Researcher: The target is a NIPSNAP domain-containing protein: MRTYEMRVYSLRTNEARDFYASTVYPRHLDNFGRFGVEAHGLWTQKDDLAHRIFVLVSYEEGADPHEVAQRYIQSPEAANDAKGFDVADILNVESTILVPSPNSPLK

The starting design is an 83-residue minibinder: MKKYSVEYLFEIIEELEKLVKEIEENLDNVTPEEVAEMMKVFNILRQHIEENGLEEYVEEKLPERYKKLVDRVKDLIEKFAIS

Predicted starting complex, target first:
Amino acid sequence: MRTYEMRVYSLRTNEARDFYASTVYPRHLDNFGRFGVEAHGLWTQKDDLAHRIFVLVSYEEGADPHEVAQRYIQSPEAANDAKGFDVADILNVESTILVPSPNSPLK
Amino acid sequence: MKKYSVEYLFEIIEELEKLVKEIEENLDNVTPEEVAEMMKVFNILRQHIEENGLEEYVEEKLPERYKKLVDRVKDLIEKFAIS
């Protein structure tokens, strides 16, 4: 079974949230496969005053999410993905590591 | 500009510099809680500057110190928060 991670980004402004969701994250999707990351969804909350983005990803069985993230962050792909985005607009990232239950549709 | 608002600005800057240094010195063992605390203090710093109108003070009195600190924070956010 894969390891799943729910990441919740809190952005400083609606504009930063929209730029991340519409521009930065699609660039991530193009690159995730070569790093062994699978994206399952990206959501925003209706009427959210905290300007949040909810992302569900998974990692190949046996992969260490920290090691995978380090490989990505050190890559040219990561620098290109972040182009035009001010990372200081990220106020908080919550990370929850999830283990699929045997009957989960995502395993 | 309030006298205490500048004193508190330096307190927040010093706290953030300490957190950043501790993370930079121990990159292999950084916890999510340490990164979250750094990001929280960074937000407090920016909010304090904005609420007290300290933008010109920072630009005139500590432009290099502030820019260096912000750049260090951004580098750590890129390492630990984006992916």

Where do they meet?

Modeller: Mostly along target residues 86 to 92. From the binder's second helix, M39, F42 and N43 cover target A88, I90, L91 and N92. From its fourth helix, K74 forms a salt bridge with target D86, while I77 and E78 rest on target V87. The binder's last three residues reach target R7, Y9, Y72, V87 and I90. All structures and binding effects here are computed predictions, not laboratory measurements.

Researcher: With the starting design as the incumbent, is the I77→V mutant a tighter or a looser binder?

Modeller: Looser, by prediction. Binder I77 lies against the hydrophobic side chains of target V87 and I90. Valine is one carbon smaller and may fit them less well, but the mutant cannot be placed reliably on the target, so that is an inference. I77 stays.

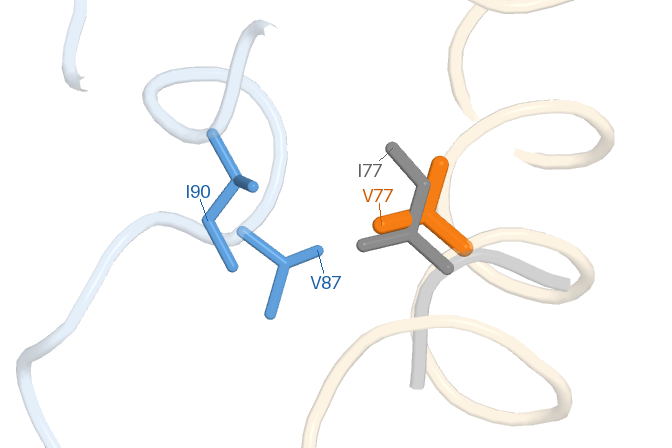
Binder I77→V beside target V87 and I90, with the old side chain gray, the new one orange and target residues blue. Only one of the repeated predictions is pictured each time, with dashes for its possible hydrogen bonds; the text counts only contacts that most of the models share.

Researcher: Does I77→Y damage the interface?

Modeller: Yes, predicted binding suffers, and again the bound arrangement is uncertain. Tyrosine brings a large ring and a polar hydroxyl. Since a smaller and a larger residue both lose, the surface at target V87 and I90 probably suits isoleucine's shape. The incumbent stands.

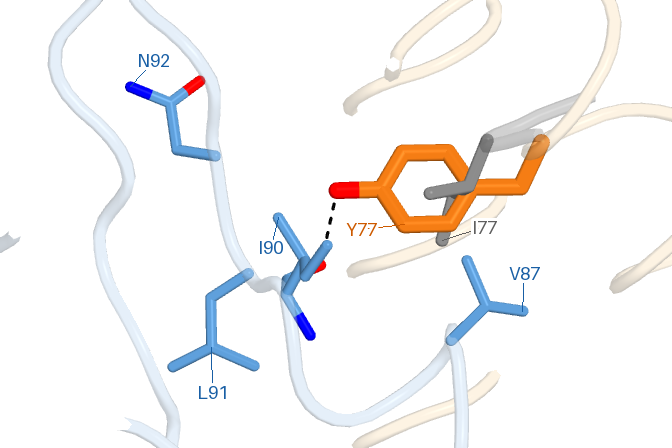
Binder I77→Y with target V87, I90, L91 and N92.

Researcher: What would you expect I82→F to do to binding?

Modeller: I would expect it to strengthen it. In the binder's terminal loop, I82 touches only target V87 and I90. Phenylalanine keeps V87 and reaches into a pocket lined by target Y20, V24, H28, D81, A82 and F85. Its broad ring probably fills this largely aromatic and nonpolar space better. This mutant becomes the incumbent.

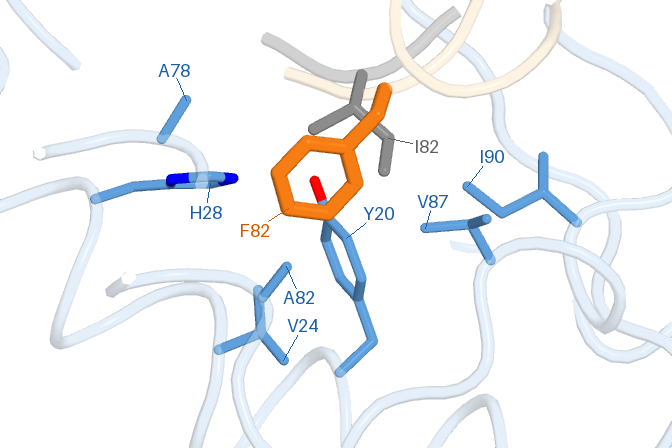
Binder I82→F among target Y20, V24, H28, A82, V87 and I90.

Researcher: With F82 in place, would I77→Y strengthen the binder's grip?

Modeller: No, it greatly weakens the predicted grip. Binder I77 still rests on target V87 in the incumbent, whereas the mutant has no dependable placement from which to read contacts. The ring at 82 apparently cannot compensate, so I77 remains.

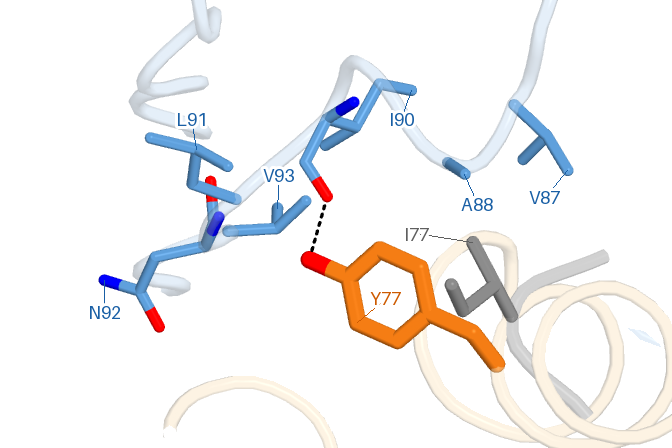
Binder I77→Y with target V87, A88 and I90 through V93.

Researcher: If H48→T were adopted, would it be worth keeping?

Modeller: Not especially; computed binding barely changes. Position 48 is on the binder's second helix, but neither histidine nor threonine makes lasting contact with the target there. The incumbent keeps H48.

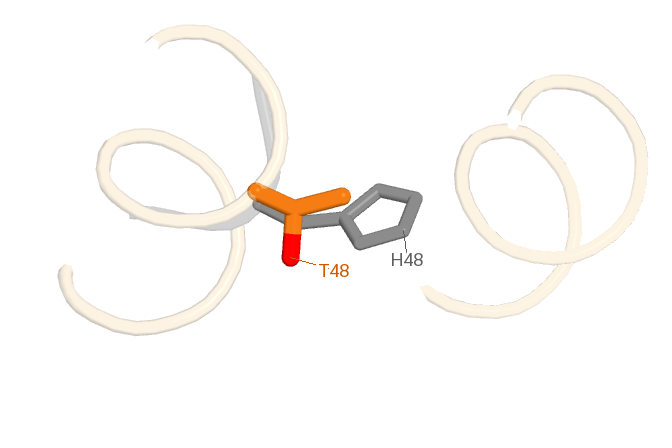
Binder H48→T, with no target residue close enough to draw.

Researcher: Relative to the incumbent, does E78→F bind more tightly or more loosely?

Modeller: Far more tightly, as modelled. On the binder's fourth helix, glutamate touches only target V87. Phenylalanine keeps that contact and adds target I73, A78 and A82, a nonpolar patch that should suit a ring better than a charged carboxylate. Binder F82 also trades target Y20 for I73, so the two rings share a surface. F78 is carried forward with F82.

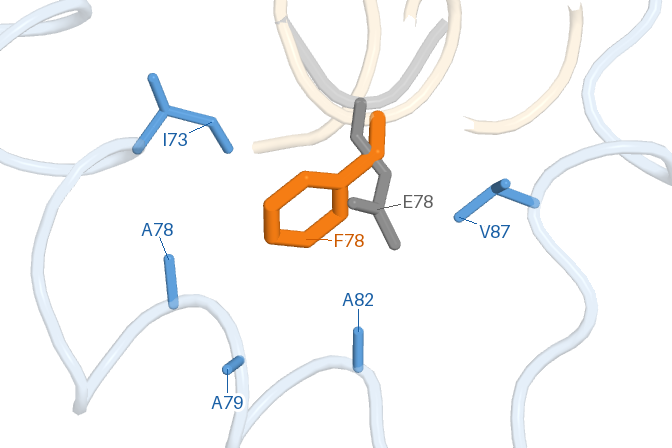
Binder E78→F with target I73, A78, A79, A82 and V87.

Researcher: Can you tell whether A81→F harms the interface?

Modeller: Yes, binding is predicted to suffer badly. At the end of the binder's fourth helix, residue 81 keeps its backbone hydrogen bond to target R7, and the ring adds contact with target I90 and V93. However, binder M39 loses target I90 and N92, and binder N43 loses target L91. The added bulk seems to come at the second helix's expense. A81 stays.

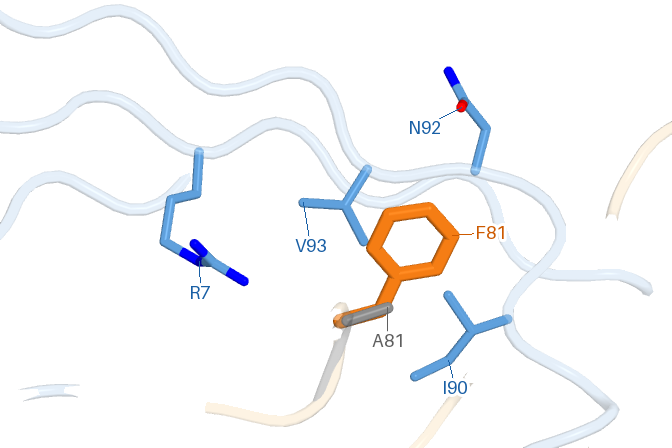
Binder A81→F near target R7, I90, N92 and V93.

Researcher: What should F80→I do to binding strength, if anything?

Modeller: Weaken it sharply, according to the prediction. Neither side chain at this fourth-helix position steadily touches the target, and the only gain is binder A81 meeting target V93, so the contacts do not explain the loss. F80 might support the binder's own fold, and it is retained.

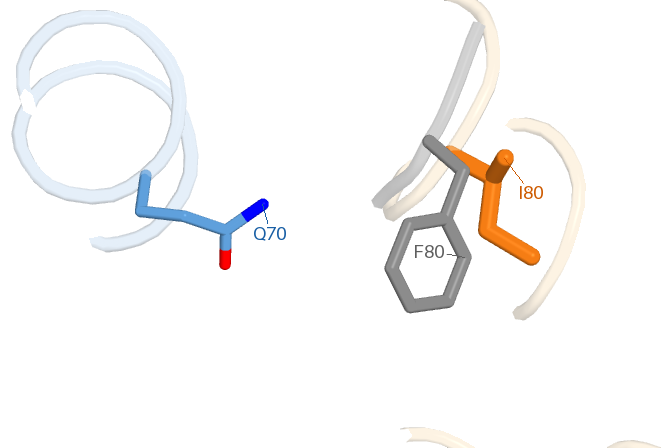
Binder F80→I with target Q70.

Researcher: Would F82→Q give a firmer hold on the target?

Modeller: No, the modelled hold is much weaker. The ring sits against target V24, H28, I73, D81, A82 and F85, while polar, flexible glutamine only grazes the pocket. Binder F78 also loses target V87, and binder S83 gives up backbone hydrogen bonds to target Y20 and H28, bonding to R7 instead. The ring probably positions its neighbours as well as filling space. F82 stays.

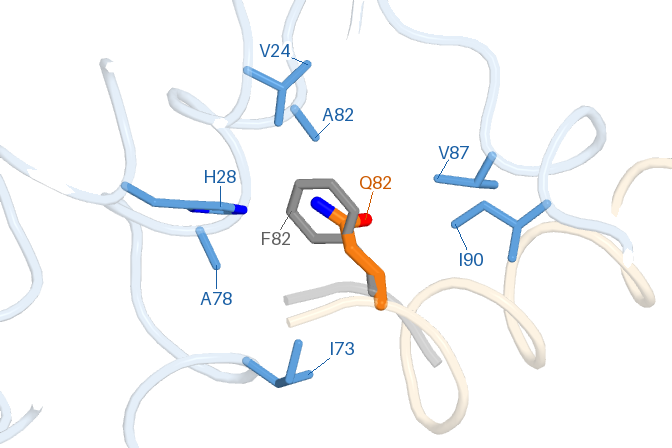
Binder F82→Q among target V24, H28, I73, A82, V87 and I90.

Researcher: Would A36→N be worth keeping for binding?

Modeller: Yes, predicted binding improves greatly. Alanine at this spot on the binder's second helix has no persistent target contact. Asparagine lies against target N92 and hydrogen-bonds to it and to the backbone of target V93. An amide can both donate and accept hydrogen bonds, which likely suits this exposed strand. N36 joins F78 and F82 in the incumbent.

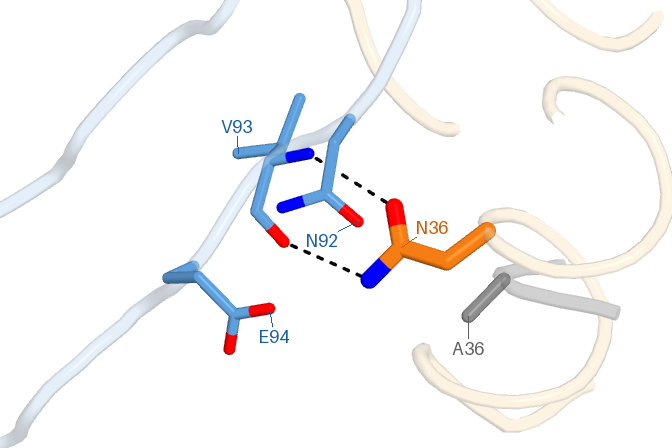
Binder A36→N beside target N92, V93 and E94.

Researcher: Is the F82→P mutant tighter or looser than that incumbent?

Modeller: Far looser, by prediction. Of the whole target pocket, proline reaches only I73. Binder F78 loses target A82, and binder S83 loses hydrogen bonds to target Y9 and Y20. Proline's small ring probably leaves the pocket mostly empty, and its rigid backbone may redirect the loop. The incumbent is unchanged.

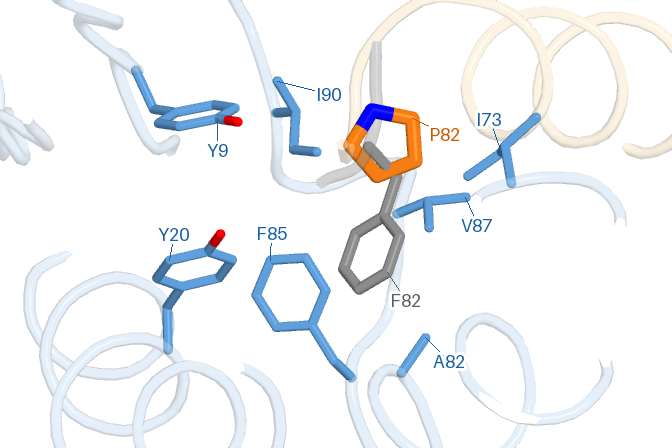
Binder F82→P with target Y9, Y20, I73, A82, F85, V87 and I90.

Researcher: Does N36→L hurt the interface?

Modeller: Yes, binding is expected to suffer. Leucine is close to asparagine in size, but its side chain cannot form hydrogen bonds and merely brushes target N92 and V93. That suggests polar pairing matters more here than bulk. N36 is kept.

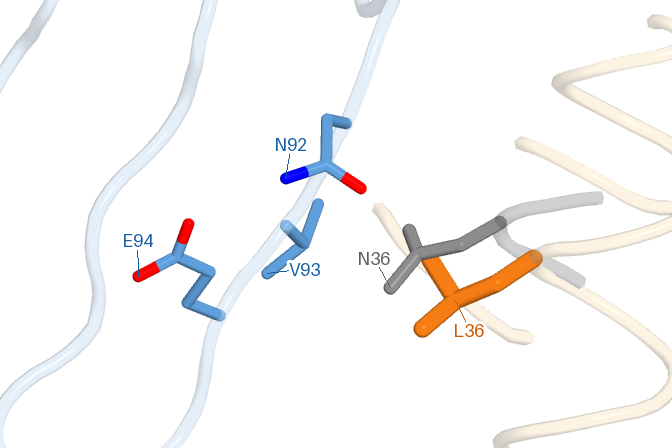
Binder N36→L beside target N92, V93 and E94.

Researcher: What effect on binding would you expect from S83→P?

Modeller: Probably none, going by the prediction. The binder's terminal serine hydrogen-bonds to target R7, Y9, Y20 and H28 through its side chain or backbone, and touches Y72. Proline instead leans on target I73, while the backbone of binder F82 picks up target Y9. These gains may offset the losses, or bonds at a chain end may contribute little. S83 remains.

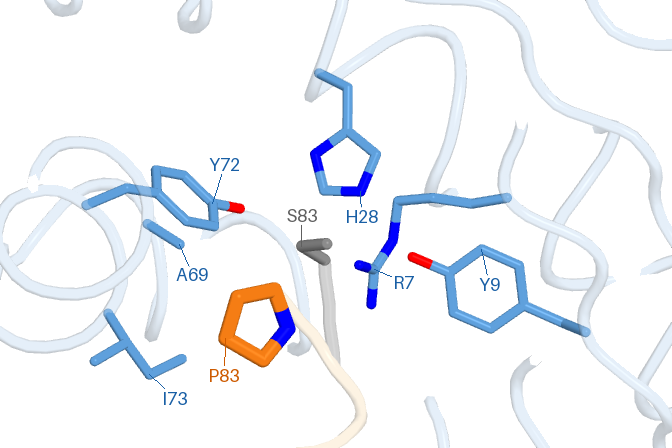
Binder S83→P near target R7, Y9, H28, Y72 and I73.

Researcher: Would D71→E strengthen the grip?

Modeller: No, computed binding stays roughly where it was. The mutation lengthens an acidic side chain on the binder's fourth helix, and neither version engages the target consistently. It is not carried forward.

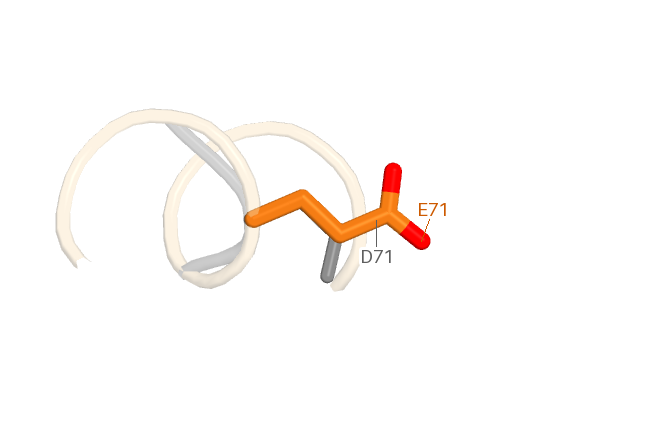
Binder D71→E, with no target residue near enough to show.

Researcher: If F42→W were adopted, would it earn its place?

Modeller: No, predicted binding declines. On the binder's second helix, tryptophan keeps phenylalanine's contact with target A88 and adds a hydrogen bond to that residue's backbone. Binder R46 gains a salt bridge to target D89 but also presses against the like-charged target R12. Repulsion or the larger ring might outweigh the gains, though the contacts do not settle it. F42 stays.

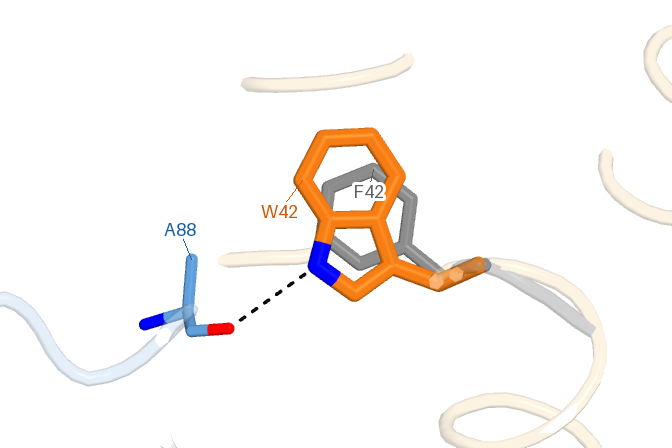
Binder F42→W beside target A88.

Researcher: Against the incumbent, is F82→N tighter or looser?

Modeller: Much looser, as modelled. Asparagine only skims target Y9, I73 and A82, and binder S83 loses target Y72. As with glutamine and proline, the likely cost is the missing ring in the pocket. F82 is retained.

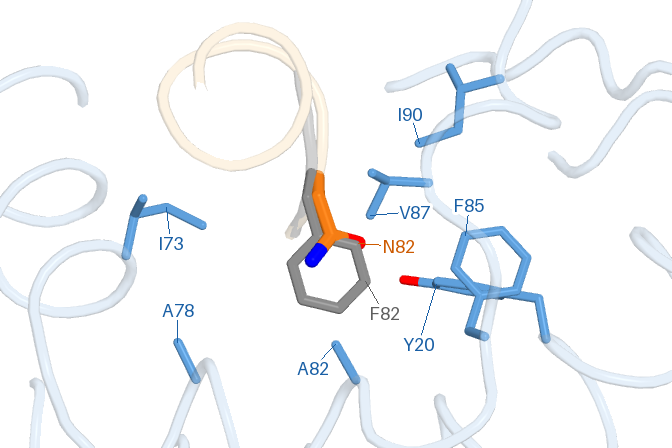
Binder F82→N among target Y20, I73, A82, F85, V87 and I90.

Researcher: Which design is best overall?

Modeller: The one carrying A36→N, E78→F and I82→F, predicted to bind far better than the start: MKKYSVEYLFEIIEELEKLVKEIEENLDNVTPEEVNEMMKVFNILRQHIEENGLEEYVEEKLPERYKKLVDRVKDLIFKFAFS

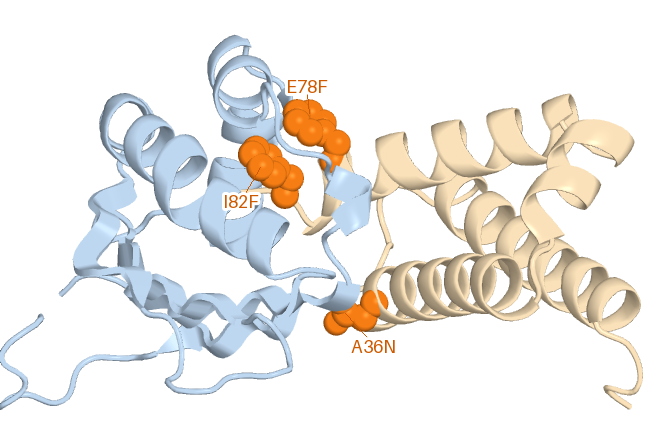
The whole final complex, with the target pale blue, the binder pale orange and side chains that differ from the start as orange spheres.

Researcher: What does this target want from a binder?

Modeller: The predictions favor phenylalanine at binder position 82, in the pocket around target V24, H28 and F85, and another at 78, over target I73, A78, A79 and A82. At binder position 36 they favor asparagine, whose amide pairs with the target strand at N92 and V93. Isoleucine at 77 suits target V87 and I90.

They also favor keeping binder A81 small and retaining F42 and F80, although F80 makes no steady target contact. The mutations tried at 48, 71 and 83 matter little. They argue against polar amides or proline at 82, leucine at 36, and valine or tyrosine at 77. Extra bulk at 42 or 81 adds local contacts yet lowers predicted binding, so a new side chain has to be judged across the whole interface.